Engineer: A tryptophan sits on a helix in the binding site of our target, a DNA gyrase inhibitor from Bacillales.

The target sequence is: MKIKIENLPNYHIAYVRQVGPYGPQNAQTMGKLKNWAKDNNLLHEKAIILGIAQDHPDTTPPEKCRYDACLVISNNYEIDEAVSKSELPGGKYAIYKVKHTAEDIQQAWDEIFTELLNSGYQIDDRSIFERYSIELVEQDYCEICVPVK

The starting minibinder, 78 residues long, is: MSAWLSDELSSDEFRRRILRYFILQLMRSLFNGRKTPDEIEEAFARRMSRLRREGVDEKDLESAERSFERFIRAVRER

Modelled complex:
């Protein structure tokens, strides 16, 4: 697996936040976002969905951990009360395309660690996130996006 | 689009993902000079011990341990 370096634009996002231990309820939170996006006719061919575990389990009590299920929107899109609006900083990211299976995810992560170590890039303090596009998800892939500098 | 992600995310699958994000955070701390290799080994060991006491599936823990071992060995050999 090869990394790809992309310069991402700033993303404007609509998001639903779950606060509490990271676990199966994060999938329910993603479901809420997807239903909202569907109801607002936002799940088009080029839709981008993000999953962001915002807090380190090492330093954040489980009951305070935040998971954000996000849809990339235009900067002038007017959201309603079901979601919140924010921005995700752009810049340089290392992008890893991975399959969704448990075995492939483990192997992909081992390769990510090795490639980052050998790349000469440093991991930046911006958010690490999963990126989902319709095209890739239909093939059982997602992308791990690691901010680098 | 409605079929993707939510039906495939078991609590075990999500735990595996979180363990890998934890390793990435340790890598960040090492690369940024905030922690030494010894310090990230200790942090990882404490996390794994806690998860074992909480009854997390041993297969997931051993998988994460193998990933971390390969990483830390490569760090120390540079």
């Amino acid at each position: 697996m090869k990394i790809k370096i992309e310069n991402l634009p700033n993303y404007h996002i609509a998001y639903v936040r779950q606060v509490g231990p990271y676990g199966p309820q994060n999938a329910q939170t993603m479901g809420k976002l997807k239903n909202w996006a569907k109801d607002n006719n936002l799940l088009h061919e080029k839709a981008i969905i993000l999953g962001i575990a915002q807090d380190h389990p090492d330093t954040t009590p489980p009951e305070k951990c935040r998971y954000d299920a996000c849809l990339v929107i235009s900067n002038n899109y007017e959201i309603d009360e079901a979601v919140s609006k924010s921005e995700l900083p752009g810049g340089k990211y290392a992008i890893y395309k991975v399959k969704h299976t448990a075995e492939d995810i483990q192997q992909a992560w081992d390769e990510i660690f090795t490639e980052l170590l050998n790349s000469g890039y440093q991991i930046d303090d911006r958010s690490i996130f999963e990126r989902y596009s319709i095209e890739l998800v239909e093939q059982d892939y997602c992308e791990i996006c690691v901010p680098v500098k | 689009m409605s079929a993707w992600l939510s039906d495939e995310l078991s609590s075990d699958e999500f735990r595996r993902r979180i363990l890998r994000y934890f390793i990435l955070q340790l890598m960040r701390s090492l690369f940024n000079g905030r922690k030494t290799p010894d310090e990230i080994e200790e942090a990882f060991a404490r996390r794994m011990s806690r998860l074992r006491r909480e009854g997390v599936d041993e297969k997931d823990l051993e998988s994460a341990e193998r990933s971390f071992e390969r990483f830390i060995r490569a760090v120390r050999e540079r």

How do they meet?

Analyst: Every structure and outcome here is computed, with no binding measured. The binder's first helix lies across that tryptophan, W109, and nearby F113. Its third helix and several loop residues also reach the target.

Engineer: Does R78M, at the binder's C-terminus, compromise recognition of the target?

Analyst: Yes, predicted recognition is compromised. Arginine rests against target L117 and hydrogen-bonds to its backbone. Methionine keeps the packing but cannot donate that bond, which probably explains the loss.

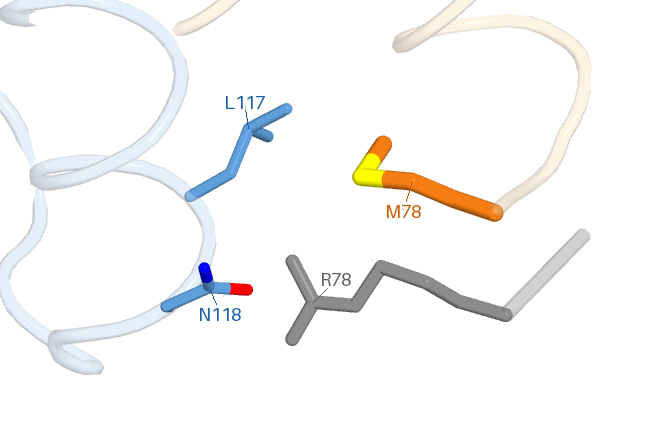
R78M, with the old side chain in gray, the new one in orange, and target L117 and N118 in blue. Throughout, dashed lines are the polar contacts of just the one model drawn; only those that persist from model to model count as bonds in the text.

Engineer: Is the I18V design, altered in the first helix, worse at binding than the best design so far?

Analyst: No, it is predicted to be equivalent. Both branched side chains touch target Y22, so the extra carbon seems dispensable. With no gain, I18 stays.

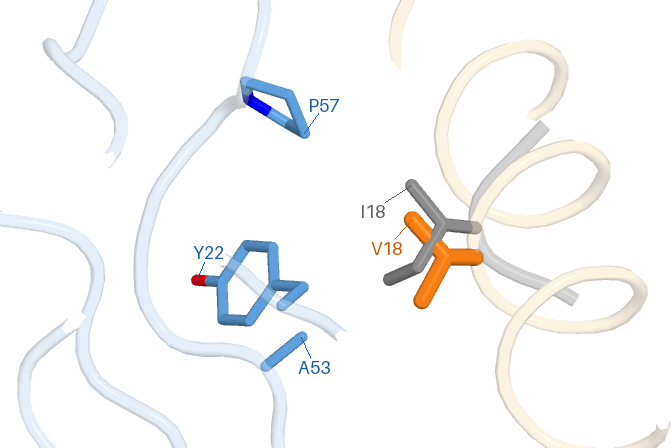
I18V beside target Y22, A53 and P57.

Engineer: What happens to binding when that helix carries Y21F?

Analyst: Predicted binding deteriorates. Tyrosine lies against target W109, I128 and E130, hydrogen-bonding to E130. The mutant cannot be placed reliably, but since only the hydroxyl is removed, that bond is the likely cost.

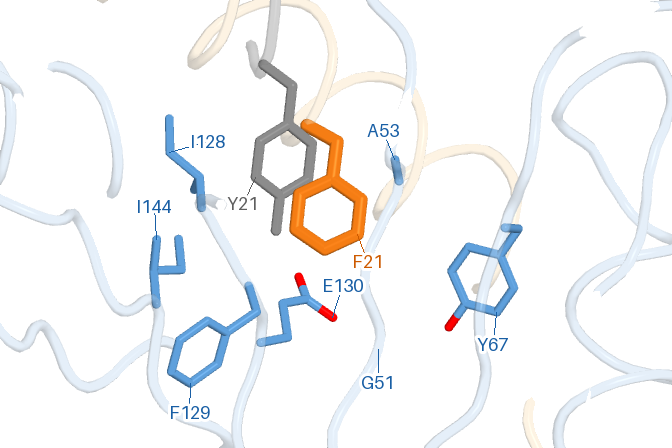
Y21F among target residues including Y67, I128 and E130.

Engineer: Does I23E, in the same helix, make a better or a worse binder?

Analyst: A far worse one, by prediction. Isoleucine covers target F113, while glutamate leaves the binding arrangement uncertain. Burying a carboxylate against an aromatic ring is probably costly.

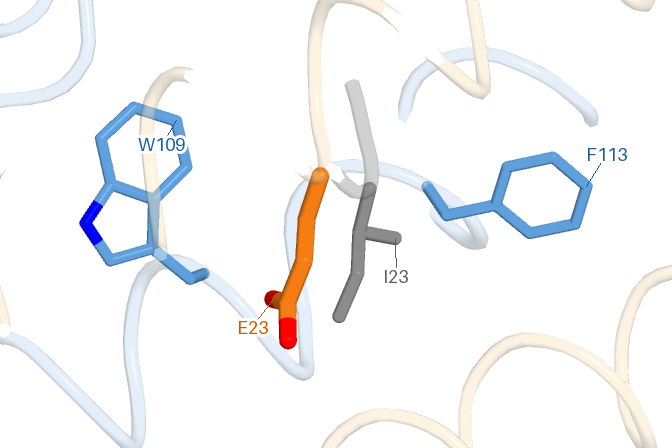
I23E near target W109 and F113.

Engineer: Does the loop mutation R34E favor binding or disfavor it?

Analyst: It disfavors it in the model. Arginine forms a salt bridge with target D125. Glutamate makes no lasting contact, as might be expected when an acid faces another acid.

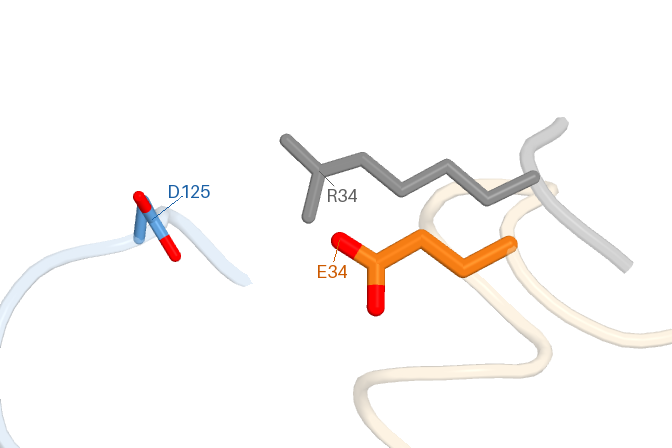
R34E with target D125.

Engineer: Which direction does affinity move with R78Q?

Analyst: Predicted affinity moves downward. Like methionine, glutamine touches target L117 without the backbone bond; it can donate one but may lack the reach. New contacts from binder W4 to target S133 and binder R17 to target H100 do not compensate.

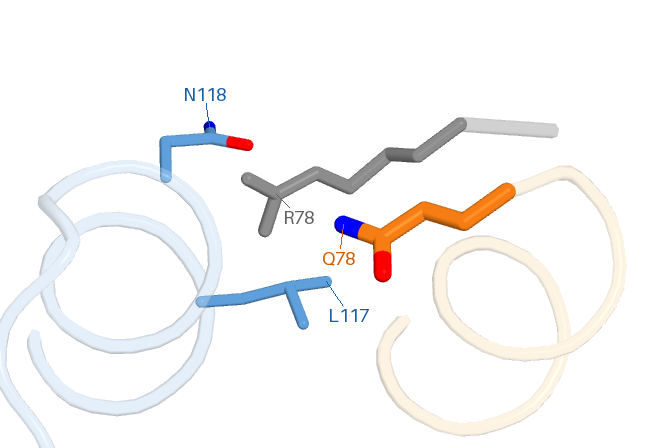
R78Q beside target L117 and N118.

Engineer: Does F31L, late in the first helix, compromise recognition?

Analyst: No, modelled recognition is about the same. Phenylalanine spans target L116, L117 and I123, whereas leucine reaches only I123. A new hydrogen bond from binder N32 to the backbone of I123 may offset that. F31 stays.

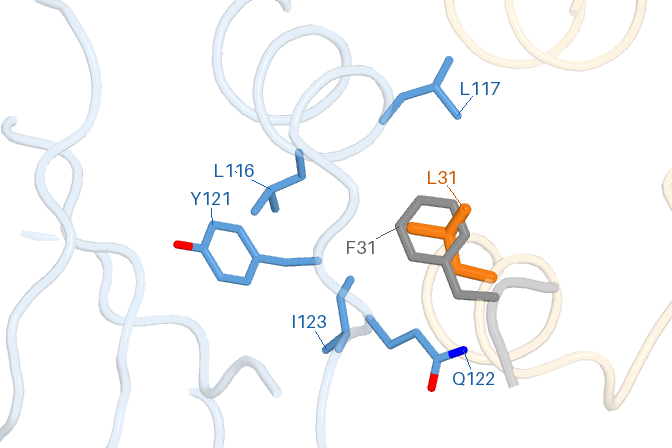
F31L with target residues including L116, L117 and I123.

Engineer: Is M27T, a turn earlier, worse than the best design so far?

Analyst: Yes, it is predicted to be far worse. Methionine lies against target F113 and L116, and the threonine design has no dependable placement. A short, polar, branched residue probably fills this hydrophobic patch poorly and suits the helix less.

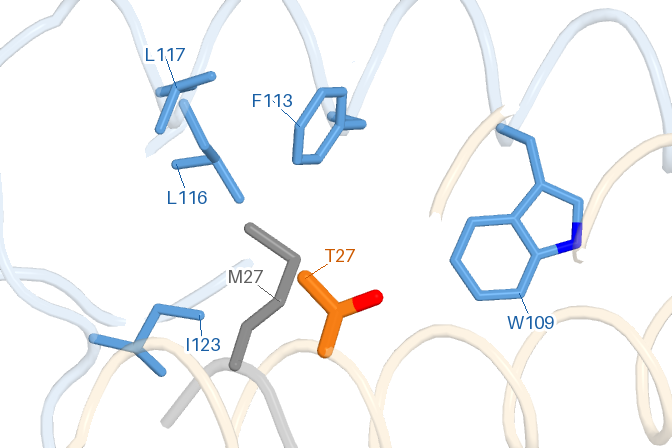
M27T facing target residues including F113 and L116.

Engineer: What happens to binding with S6T, in the N-terminal loop?

Analyst: It is expected to stay level. Both small hydroxyl side chains merely graze target K34, so little changes and the mutation is dropped.

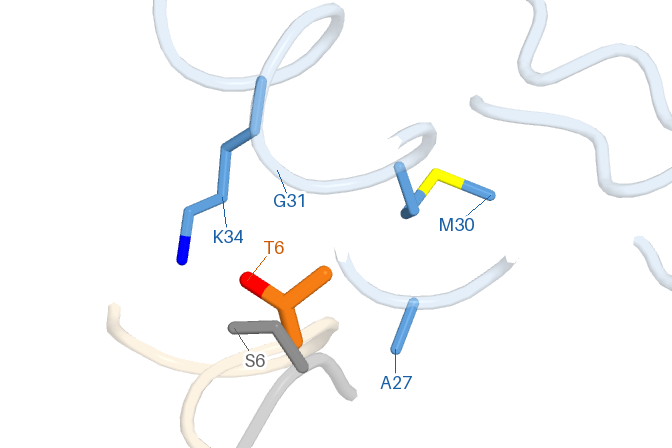
S6T near target A27, M30, G31 and K34.

Engineer: Does E13Y, early in the first helix, make the binder better or worse?

Analyst: Neither; it stays comparable in the prediction. Glutamate hardly reaches target H100, while tyrosine settles against H100 and I105 and hydrogen-bonds to target E130. Binder W4 also gains contacts. Why these bring no benefit is unclear, and E13 stays.

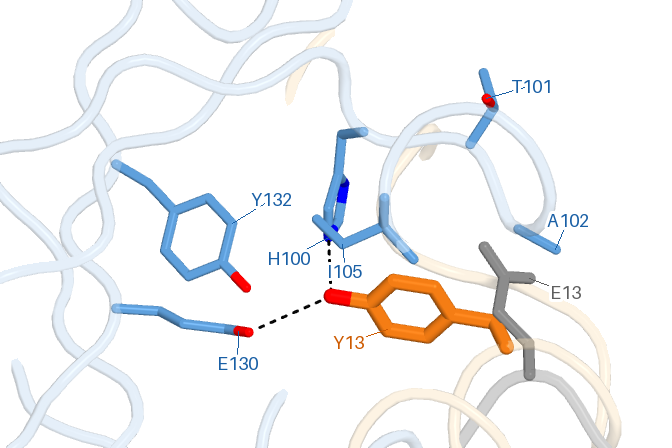
E13Y among target residues including H100, I105 and E130.

Engineer: Does R28W, further along that helix, favor binding or disfavor it?

Analyst: It strongly disfavors predicted binding. Arginine lies along target I123 and D125 and hydrogen-bonds to the backbones of D124 and R126. Tryptophan yields no trustworthy complex, probably because its rigid ring cannot replace arginine's spread of donors.

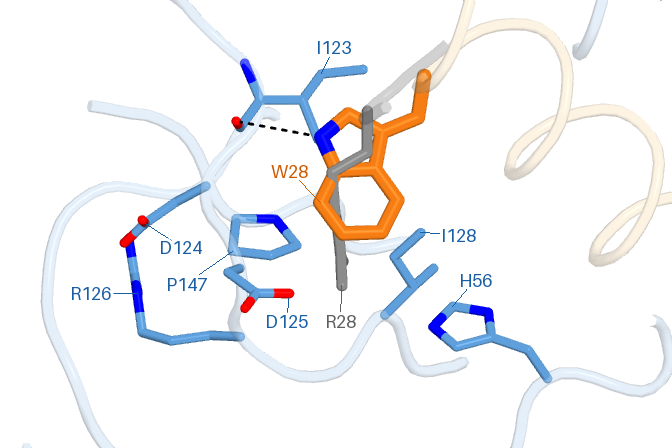
R28W beside target residues including I123, D124, D125 and R126.

Engineer: Which way does affinity move with F71I, in the third helix?

Analyst: Downward, as computed. Phenylalanine has no persistent target contact, and isoleucine gains one with F113. However, binder S11, Y21 and M27 lose their packing against target P24, I128 and L116, respectively. The ring may help position the first helix.

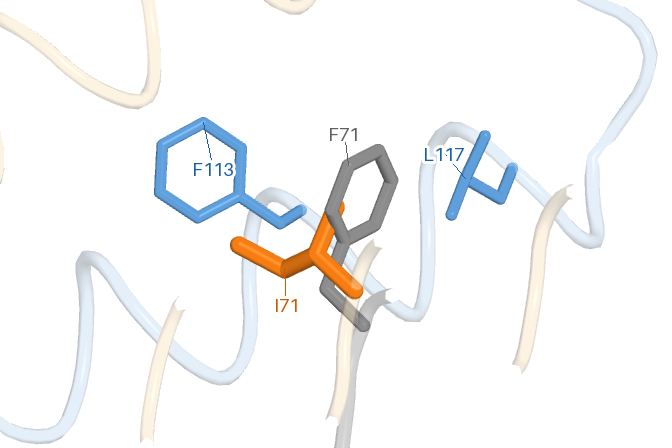
F71I near target F113 and L117.

Engineer: Does F14V, in the first helix, compromise recognition?

Analyst: Yes, predicted recognition suffers. The ring reaches target G23, N26 and Y67, but valine keeps only G23. It seems too small for this surface, even though binder Y21 gains a bond to the backbone of target E130.

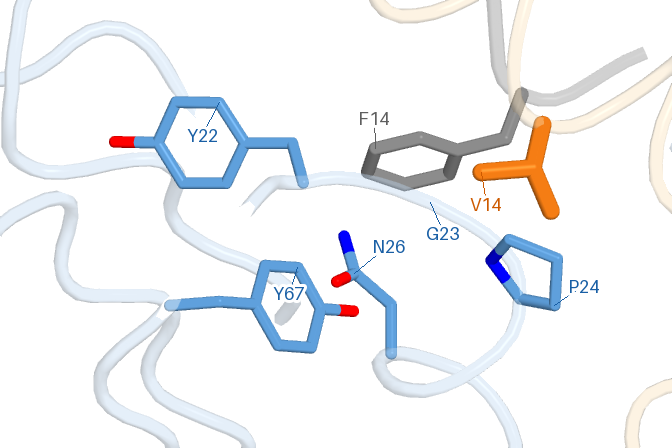
F14V with target residues including G23, N26 and Y67.

Engineer: Is the R78Y design worse at binding than the best design so far?

Analyst: Yes, far worse in the model. Its placement is too uncertain to read contacts from. Losing arginine's bond to target L117 would fit the other substitutions here, though it does not explain the larger drop.

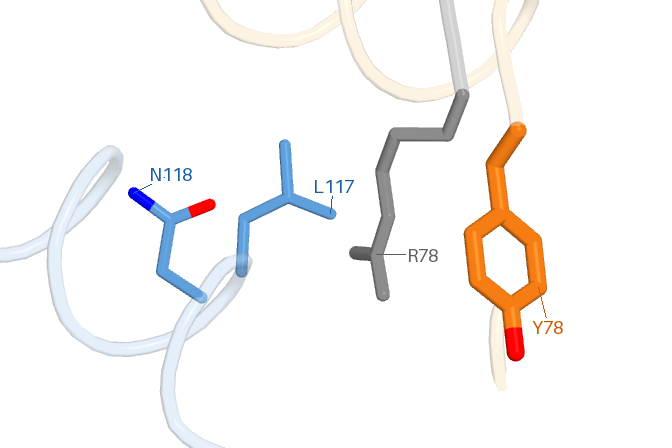
R78Y beside target L117 and N118.

Engineer: What happens to binding when the binder carries S6R?

Analyst: Predicted binding improves, making this the best design so far and the base for what follows. Serine only brushes target K34, and arginine brushes K34 and V137. Nearby, binder A3 gains packing with target I134, and binder W4 with target L43 and A47. The long, charged side chain may reseat the loop in a way threonine does not.

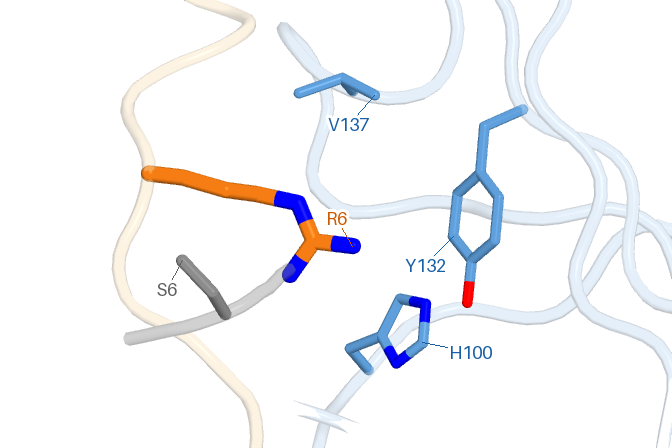
S6R, with the old binder laid onto the new pose, near target H100, Y132 and V137.

Engineer: Does adding M1F at the N-terminus give a better or a worse binder?

Analyst: A worse one, by prediction. Methionine now touches target L43. Phenylalanine keeps that and adds target I134, but binder A3 loses its own contact with I134. The ring may crowd its neighbor out.

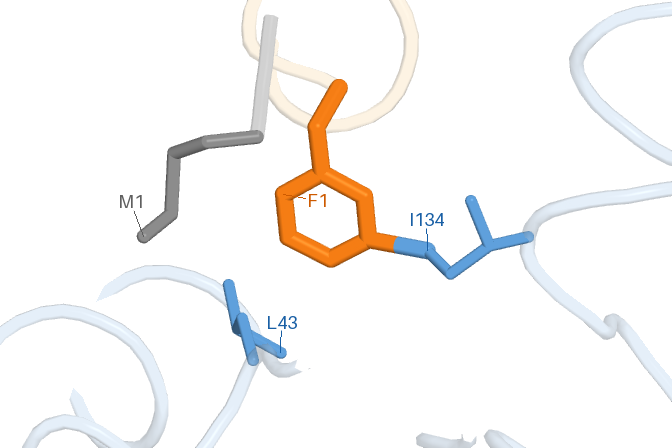
M1F with target L43 and I134.

Engineer: Does R16V, in the first helix, favor binding or disfavor it?

Analyst: It is predicted to disfavor it. Arginine only skims target A102, and valine holds no contact. Yet binder R20 loses target F113, and binder Y21 loses both its packing with target W109 and its bond to E130. Valine, a poor helix former, may disturb their alignment.

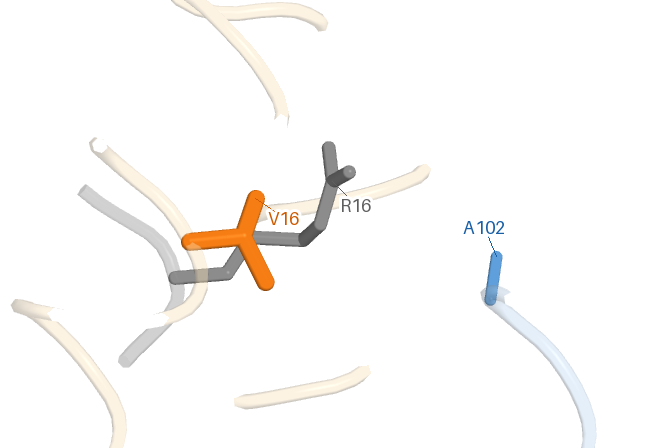
R16V near target A102.

Engineer: Which direction does affinity move with R70E, in the third helix?

Analyst: Computed affinity moves downward. A salt bridge with target D110 gives way to neighboring negative charges. Contacts elsewhere come and go, but repulsion is the simplest explanation.

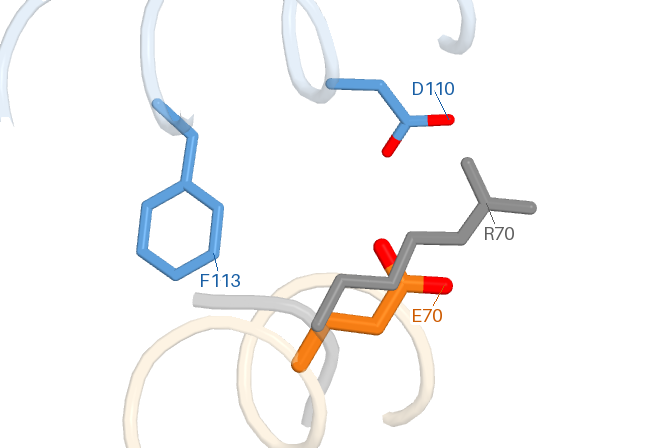
R70E facing target D110 and F113.

Engineer: Does R20N, in the first helix, compromise recognition?

Analyst: No, predicted recognition improves greatly, and the mutation is kept. Asparagine retains arginine's packing against target W109 and F113 and adds a hydrogen bond to target Q106. Binder S67 also bonds to Q106, while binder S63 switches from bonding to packing there. The compact, neutral amide probably suits this aromatic edge better, despite lost contacts from binder A3 to target I134 and binder R17 to target H100.

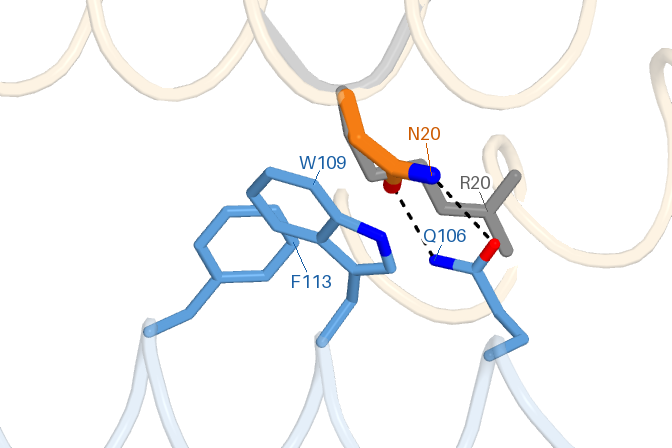
R20N beside target Q106, W109 and F113.

Engineer: Which design is best overall?

Analyst: The one carrying S6R and R20N, predicted to be far better than the start. In its confidently modelled interface, binder R6 forms a salt bridge with target D140 and a hydrogen bond to the backbone of target V137.

Its sequence is: MSAWLRDELSSDEFRRRILNYFILQLMRSLFNGRKTPDEIEEAFARRMSRLRREGVDEKDLESAERSFERFIRAVRER

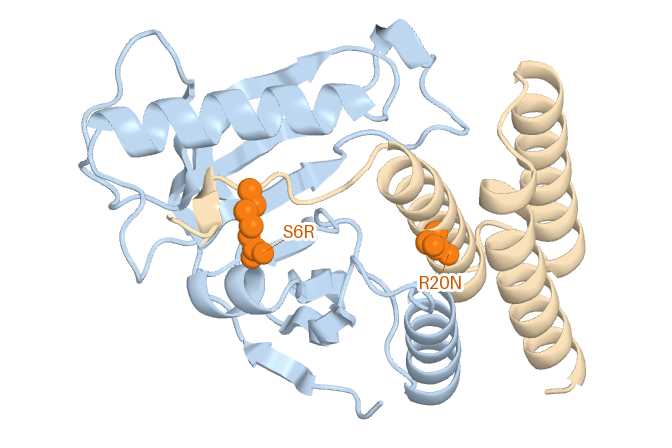
The whole final complex, with the target in pale blue, the binder in pale orange, and the S6R and R20N side chains as orange spheres.

Engineer: What does this target want from a binder?

Analyst: The predictions favor a helix presenting hydrophobic I23, L24 and M27 to the target's patch around W109, F113 and L116, with asparagine at binder position 20 bonding to target Q106. That helix does best with a large ring at 14, tyrosine at 21 for target E130, and arginine at 28 for the target's loop backbone.

Around this core, they favor binder arginines at 6, 34 and 70, facing target D140, D125 and D110, and at 78, reaching the backbone of target L117. Binder R16 and F71 seem worth keeping as support, while positions 13, 18 and 31 tolerate the substitutions tried.

They disfavor polar residues at binder positions 23 and 27, acids opposite the target's aspartates, and aromatic rings in place of the backbone-bonding arginines at 28 and 78. Extra contacts alone do not ensure better predicted binding.